# Replacements in a nanobody against a bacterial PilZ domain-containing protein

Target, a bacterial PilZ domain-containing protein: MERKDKMQDVNSDNISIINKRKNPRVKTSNGVSYVCIDENGNEIEQGMGKTIDISLGGILLKTSVPIESKYILLATIDLKGNVIEIRGKVAYSRKIESGEFLNGIQFLETPERQVKIITEFIKVHRYRQ

Starting nanobody, numbered sequentially along the chain: QVQLQQSGGGLVQAGGSLRLSCAASGRTFRIAVAGWFRQAPGKEREFVGGINLFDGSTTYADSVRGRFTISRDDAKATVYLQMNSLKPEDTAVYYCATSESASYSSLRGSSSIWGQGTQVTVSS

Modelled complex:
């Protein structure tokens, strides 16, 4: 399915649909490792997934199994090849037609350095799209 | 901590094929690259090839390019070395290694983690 967010310049009827997106999302397909986190901060399950899109506020992560934890720790690499960790809250997990799962993840407290890295990553991928 | 358990290997005739496995256990979440090395008797350990676990890209030493393929199974946290068209000079102990840095040179660094080694013997 193509991205649905093309409304802002489609026609004049869409002018009233304001661009309220605080954090624009860019399509990506990047490897992400994760570990599921319980409410006490214990690591319970690990896995790999691929991003579908990313913003400053979160990612949509595709996995082969559902993510059933409330919290998640994500790892990926920055543009220089360093591993970065991002803490998240799982907003939803939904099975799709392929049998895979789409997992909406909201970023939690992210160190300022990692926010800058994510911002730069989004800028680069935005110009590629 | 991460531990690597190797399996596969053995004796095979020249021209044959073999698949080596490197299964990671423990907190594998930060592993960025995995690689294969080999060491023949009396020789230095040499890099065979590697894989970046976040983007899936691979690299190979010239001596094995086109004959060896690295792949992975993320669900099993396992990396494979498929060796085809084997030659007697491929005879060696093969080692897998991992690093938390996306640089293949970091596999030789002090913080890399190594498997126990697997003997491969290719008879003529």
């Amino acid at each position: 399915m193509e991205r649905k967010d093309k409304m802002q310049d489609v026609n004049s009827d869409n002018i009233s649909i304001i661009n309220k997106r605080k954090n624009p999302r860019v399509k990506t397909s990047n490897g992400v490792s994760y570990v599921c986190i319980d409410e006490n901060g214990n690591e319970i399950e690990q896995g790999m997934g691929k991003t579908i899109d990313i913003s400053l506020g979160g990612i949509l992560l595709k996995t082969s199994v559902p993510i059933e934890s409330k919290y998640i720790l994500l790892a990926t690499i920055d543009l220089k090849g360093n591993v970065i960790e991002i803490r998240g809250k799982v907003a939803y997990s939904r099975k799709i037609e392929s049998g895979e799962f789409l997992n909406g993840i909201q970023f939690l407290e992210t160190p300022e350095r990692q926010v800058k890295i994510i911002t730069e990553f989004i800028k680069v991928h935005r110009y590629r799209q | 901590q991460v531990q690597l358990q190797q399996s596969g290997g053995g004796l095979v005739q020249a021209g044959g094929s073999l698949r080596l496995s490197c299964a990671a256990s423990g907190r594998t979440f930060r592993i960025a690259v995995a690689g294969w090395f080999r060491q023949a008797p009396g020789k230095e350990r040499e890099f065979v090839g590697g894989i970046n676990l976040f983007d899936g890209s691979t690299t190979y030493a010239d001596s094995v390019r086109g004959r060896f393929t690295i792949s992975r199974d993320d669900a099993k946290a396992t990396v494979y070395l498929q060796m085809n068209s084997l030659k007697p000079e491929d005879t060696a102990v093969y080692y897998c290694a991992t690093s938390e840095s996306a640089s293949y040179s970091s596999l030789r660094g002090s913080s890399s983690i190594w498997g126990q080694g697997t003997q491969v013997t290719v008879s003529s």

All structures and binding outcomes described here were predicted by computation, and none was measured in an experiment.

## Trial 1: F54P

Proline replaced Phe54 in CDR2, which lay against target Val32, Ala75, Thr76 and Ile77 and shared a main-chain hydrogen bond with Gly31. Predicted affinity decreased sharply, and the starting design remained the current lead. No reliable binding mode emerged, plausibly because proline lacks the aromatic ring and constrains the backbone.

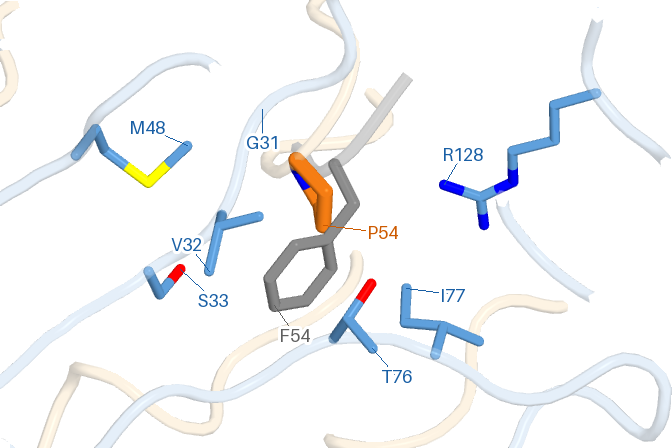
F54P near target Gly31, Val32, Thr76 and Ile77, with the old side chain gray, the new one orange and target residues blue. Here and below, any dashes link polar atoms that lie close in one sampled model; the discussion ignores those that don't recur across predictions.

## Trial 2: R30W

Arg30 in CDR1, which touched target Val83 and formed a salt bridge with Glu85, became tryptophan. This variant was expected to be a much weaker binder and could not be placed with confidence. A bulky neutral ring probably could not stand in for the charge pair.

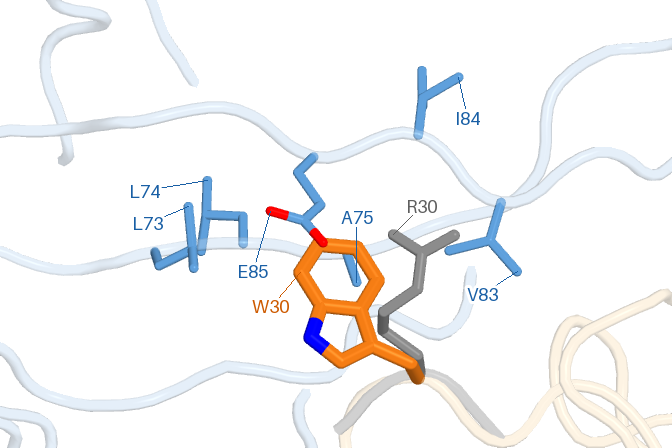
R30W laid onto the earlier design's pose, beside target Val83, Ile84 and Glu85.

## Trial 3: A34V+S99A

Ala34 in CDR1 became valine and Ser99 in CDR3 became alanine; neither had been in consistent contact with the target. Predicted binding was improved, and the variant became the current lead. The new residues made no lasting contact either, so their contacts did not explain the gain. Better internal support for the loops was possible, but neither replacement could be credited alone.

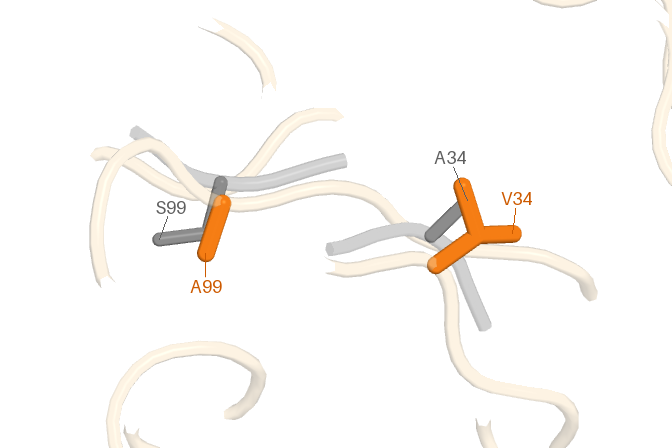
A34V+S99A, with no target residue close enough to be drawn.

## Trial 4: F29L+E100L

Leucine replaced both Phe29 in CDR1 and Glu100 in CDR3. Phe29 had nestled among target Ser33, Tyr34, Val35, Leu73, Leu74, Ala75 and Glu85, with a backbone hydrogen bond to Ser33, whereas Glu100 only grazed target Val83. The pair was predicted to impair binding severely, leaving no dependable pose. Losing the ring from that largely hydrophobic patch seemed the likelier cause, although E100L may have contributed.

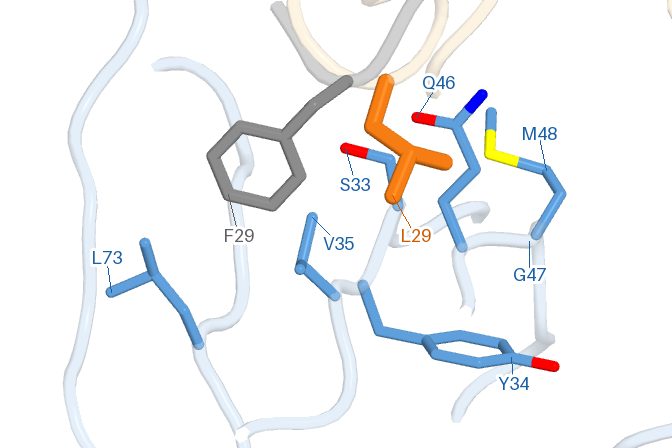
F29L laid onto the earlier design's pose, near target Ser33, Tyr34, Val35 and Leu73.

## Trial 5: F29Y

Tyrosine added a hydroxyl to the Phe29 ring, which occupied the patch around target Val35 and Leu73. Predicted binding was reduced. Tyr29 kept the backbone hydrogen bond to target Ser33 and added hydrogen bonds to Gln46 and Glu85, but no longer packed against Ser33, Tyr34 or Leu74. Binder Ala102 also lost touch with target Ile77. The extra polar bonds apparently did not repay the poorer fit.

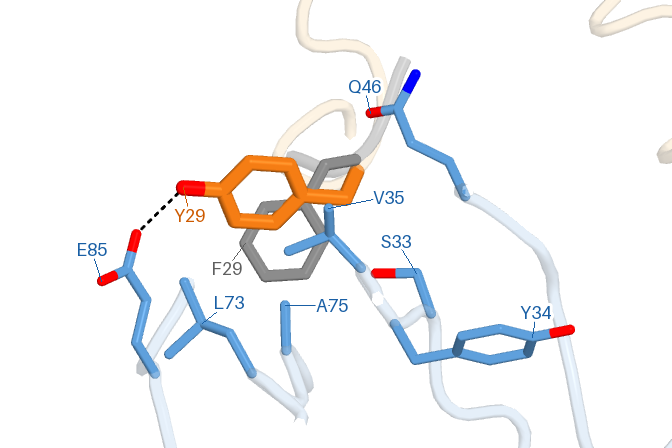
F29Y among target Ser33, Tyr34, Val35, Gln46, Leu73 and Glu85.

## Trial 6: R30K+S101P

Lysine replaced Arg30, the salt-bridge partner of target Glu85, and proline replaced CDR3 Ser101, which brushed target Gly81. Predicted affinity decreased steeply, and the complex could not be modelled reliably. Keeping the positive charge was not enough in this pair: lysine may have lacked arginine's reach and hydrogen-bonding geometry, or proline may have distorted CDR3.

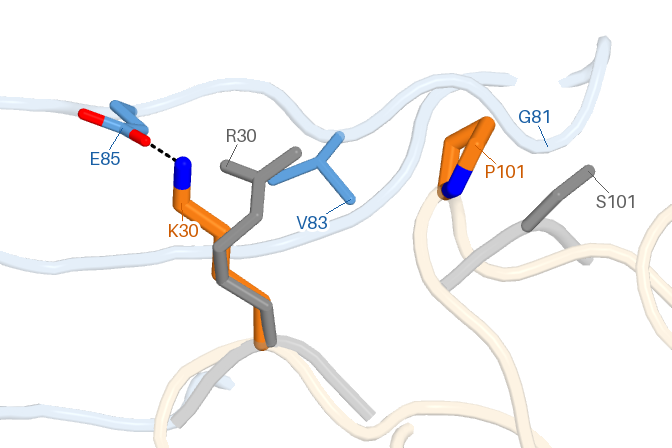
R30K+S101P beside target Gly81, Val83 and Glu85.

## Trial 7: V33I

Val33 in CDR1, which had no persistent target contact, was lengthened to isoleucine. Predicted binding was essentially unchanged, so the current lead kept valine. Ile33 did not engage the target either, suggesting that the extra carbon was tolerated but had nothing to do.

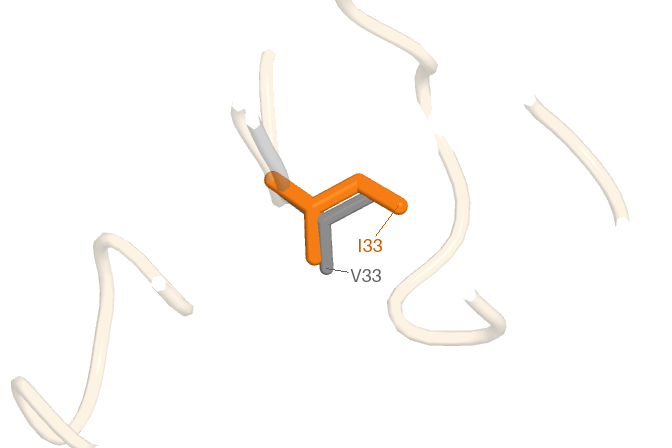
V33I, with no target residue within drawing distance.

## Trial 8: T28Y+R30I

In CDR1, tyrosine replaced Thr28, which had a backbone hydrogen bond to target Gln46, and isoleucine replaced Arg30, which contacted target Val83 and Glu85. The result was expected to be a far weaker binder, and its placement was uncertain. Isoleucine cannot form the salt bridge, a likely cost, though the bulk of tyrosine could also have mattered.

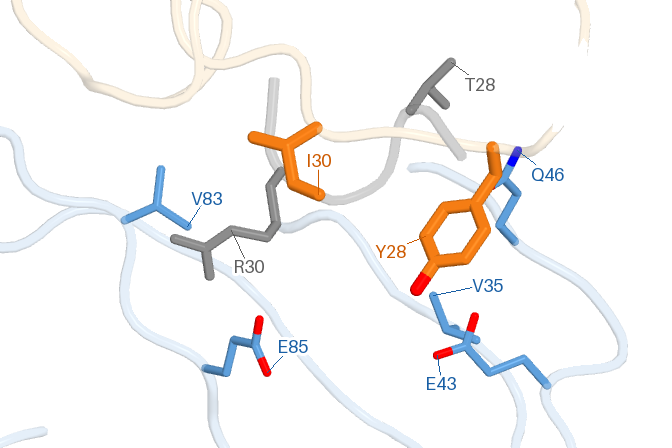
T28Y+R30I laid onto the earlier design's pose, near target Gln46, Val83 and Glu85.

## Trial 9: S103D

Aspartate replaced Ser103, a CDR3 residue without a stable target contact. Predicted affinity increased, and S103D joined A34V+S99A in the current lead. Asp103 found no regular partner on the target, so direct contacts left the result unexplained. An effect on loop shape or longer-range electrostatics was conceivable.

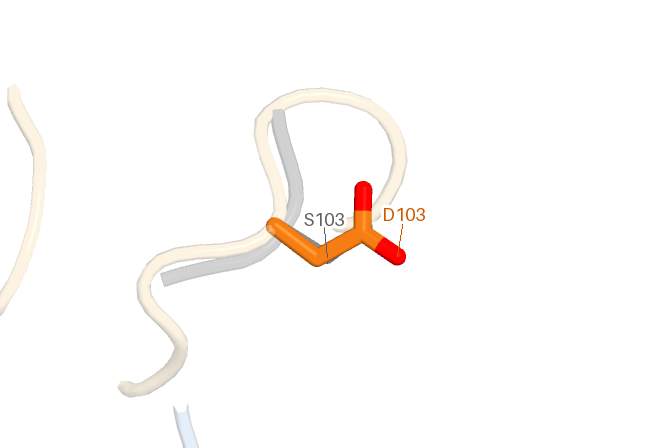
S103D, with no target residue near enough to show.

## Trial 10: F29M+N52W

Methionine replaced Phe29 in its hydrophobic patch, and tryptophan replaced CDR2 Asn52, which lightly touched target Ile77 and Arg128. Predicted binding was greatly reduced, and the nanobody shifted on the target. Met29 kept the backbone bond to target Ser33 and still met Val35, Leu73, Leu74 and Ala75, but lost packing with Ser33, Tyr34 and Glu85. Trp52 made no lasting contact.

Binder Arg30 gained a hydrogen bond to the backbone of target Val83, and framework Arg72 moved away from the like charge of target Lys50. Neither seemed to offset the sparser packing of methionine or any strain from tryptophan.

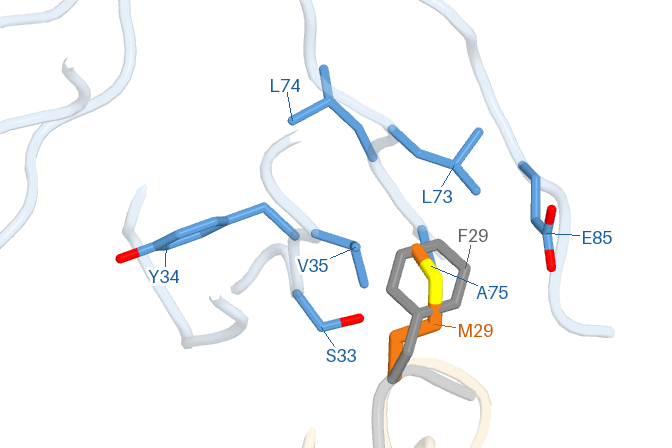
F29M among target Ser33, Tyr34, Val35, Leu73, Leu74 and Ala75.

## Trial 11: R27H+F54T

CDR1 Arg27, salt-bridged to target Glu43, became histidine, while Phe54, resting on the patch around target Val32 and Ile77, became threonine. Together they were predicted to impair binding heavily, and no convincing complex formed. A mostly neutral histidine and a small polar threonine probably weakened separate anchors, in unknown proportions.

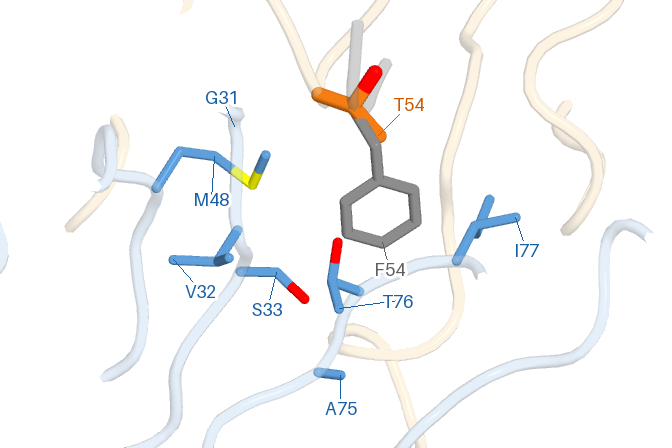
F54T near target Gly31, Val32, Ala75, Thr76 and Ile77.

## Trial 12: R30S+S101G

Arg30 was shortened to serine and Ser101 to glycine. The former had engaged target Val83 and Glu85, while the latter just reached Gly81. A large decrease in predicted affinity followed, with no well-defined pose. Serine lacks both the length and the charge of arginine, the likely explanation, although glycine may also have loosened CDR3.

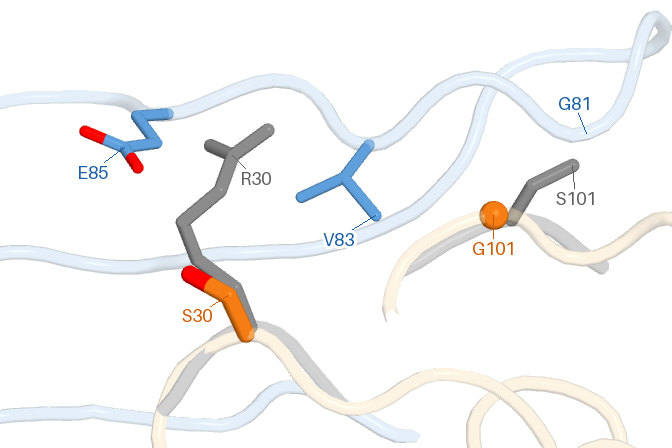
R30S+S101G beside target Gly81, Val83 and Glu85.

## Trial 13: F54I

Isoleucine replaced Phe54, whose ring covered target Val32, Ala75, Thr76 and Ile77. The variant was expected to be a much weaker binder. Ile54 retained the main-chain bond with target Gly31 but packed only against Ile77. That bond and a hydrophobic side chain thus appeared insufficient without the breadth of the ring.

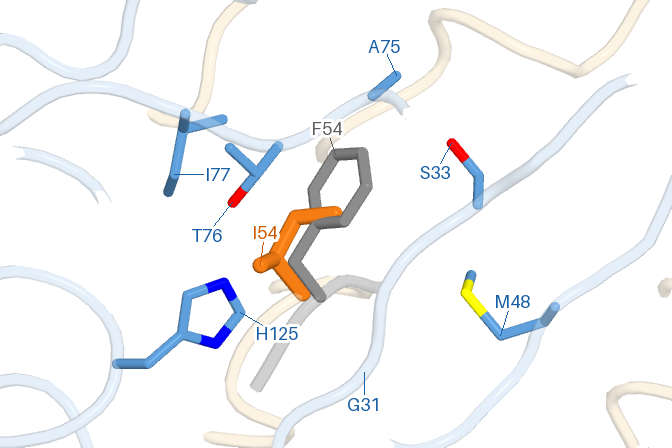
F54I near target Gly31, Ala75, Thr76 and Ile77.

## Trial 14: A102L

Ala102 in CDR3, which sat against target Ile77 and Gly81 and shared a main-chain hydrogen bond with the latter, became leucine. Predicted affinity decreased. Leu102 preserved those contacts, but binder Asp55 lost its packing against target Arg128. The larger side chain gained no new partner and may have disturbed the seating of CDR2.

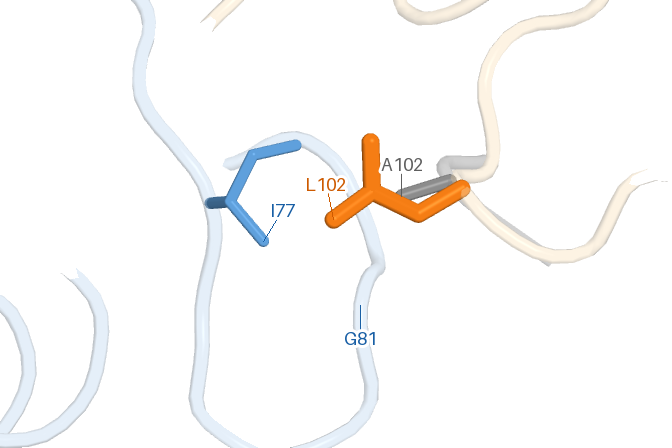
A102L beside target Ile77 and Gly81.

## Trial 15: T28P+L53F

Proline replaced Thr28, which hydrogen-bonded to target Gln46 through both backbone and side chain, and phenylalanine replaced CDR2 Leu53, which skimmed target Met48. Predicted binding was strongly reduced, and no trustworthy pose remained. Proline has neither an amide hydrogen nor a hydroxyl and may have broken the Gln46 bonds, though crowding by Phe53 could not be excluded.

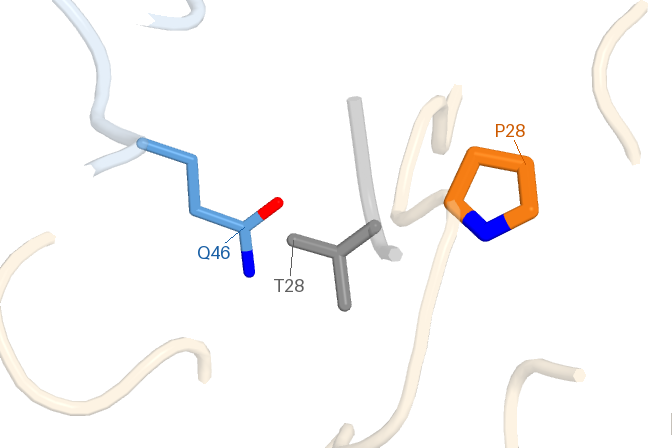
T28P laid onto the earlier design's pose, next to target Gln46.

## Trial 16: F29H

Histidine replaced Phe29, which spanned target Ser33 to Val35, Leu73 to Ala75, and Glu85. The replacement was predicted to impair binding drastically, and the nanobody's position became uncertain. A smaller, polar ring presumably suited this patch poorly.

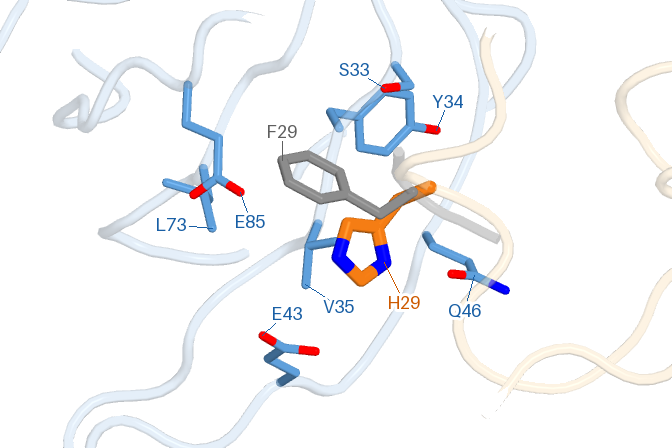
F29H laid onto the earlier design's pose, near target Ser33, Tyr34, Val35, Leu73 and Glu85.

## The design carrying A34V+S99A+S103D

The best design overall carried A34V+S99A+S103D. It was expected to be a much stronger binder than the starting nanobody, and its interface was modelled with confidence.

Its sequence: QVQLQQSGGGLVQAGGSLRLSCAASGRTFRIAVVGWFRQAPGKEREFVGGINLFDGSTTYADSVRGRFTISRDDAKATVYLQMNSLKPEDTAVYYCATAESADYSSLRGSSSIWGQGTQVTVSS

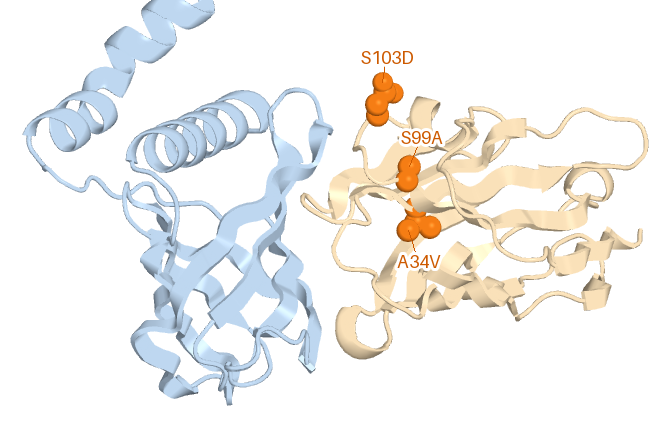
The whole final complex, with the target pale blue, the binder pale orange and the side chains of A34V+S99A+S103D as orange spheres.

Relative to the start, binder Asp55 had gained a salt bridge with target Arg128, Thr28 a further hydrogen bond to target Gln46, and Ala102 a contact with target Ile77. Since the replaced residues made no consistent target contact, they probably acted indirectly.

For this target, the predictions favored phenylalanine at binder positions 29 and 54, each spread over a largely hydrophobic patch. They also favored Arg30 opposite target Glu85, although only its tryptophan replacement was tried alone, and a small alanine at 102 against target Gly81. Keeping Arg27 for target Glu43 and Thr28 for target Gln46 was supported only by paired replacements. Overall, the predictions argued against aliphatic or polar substitutes for the two rings, proline at hydrogen-bonding positions and extra bulk at 102, and favored leaving these anchors intact while varying loop residues outside the contact surface.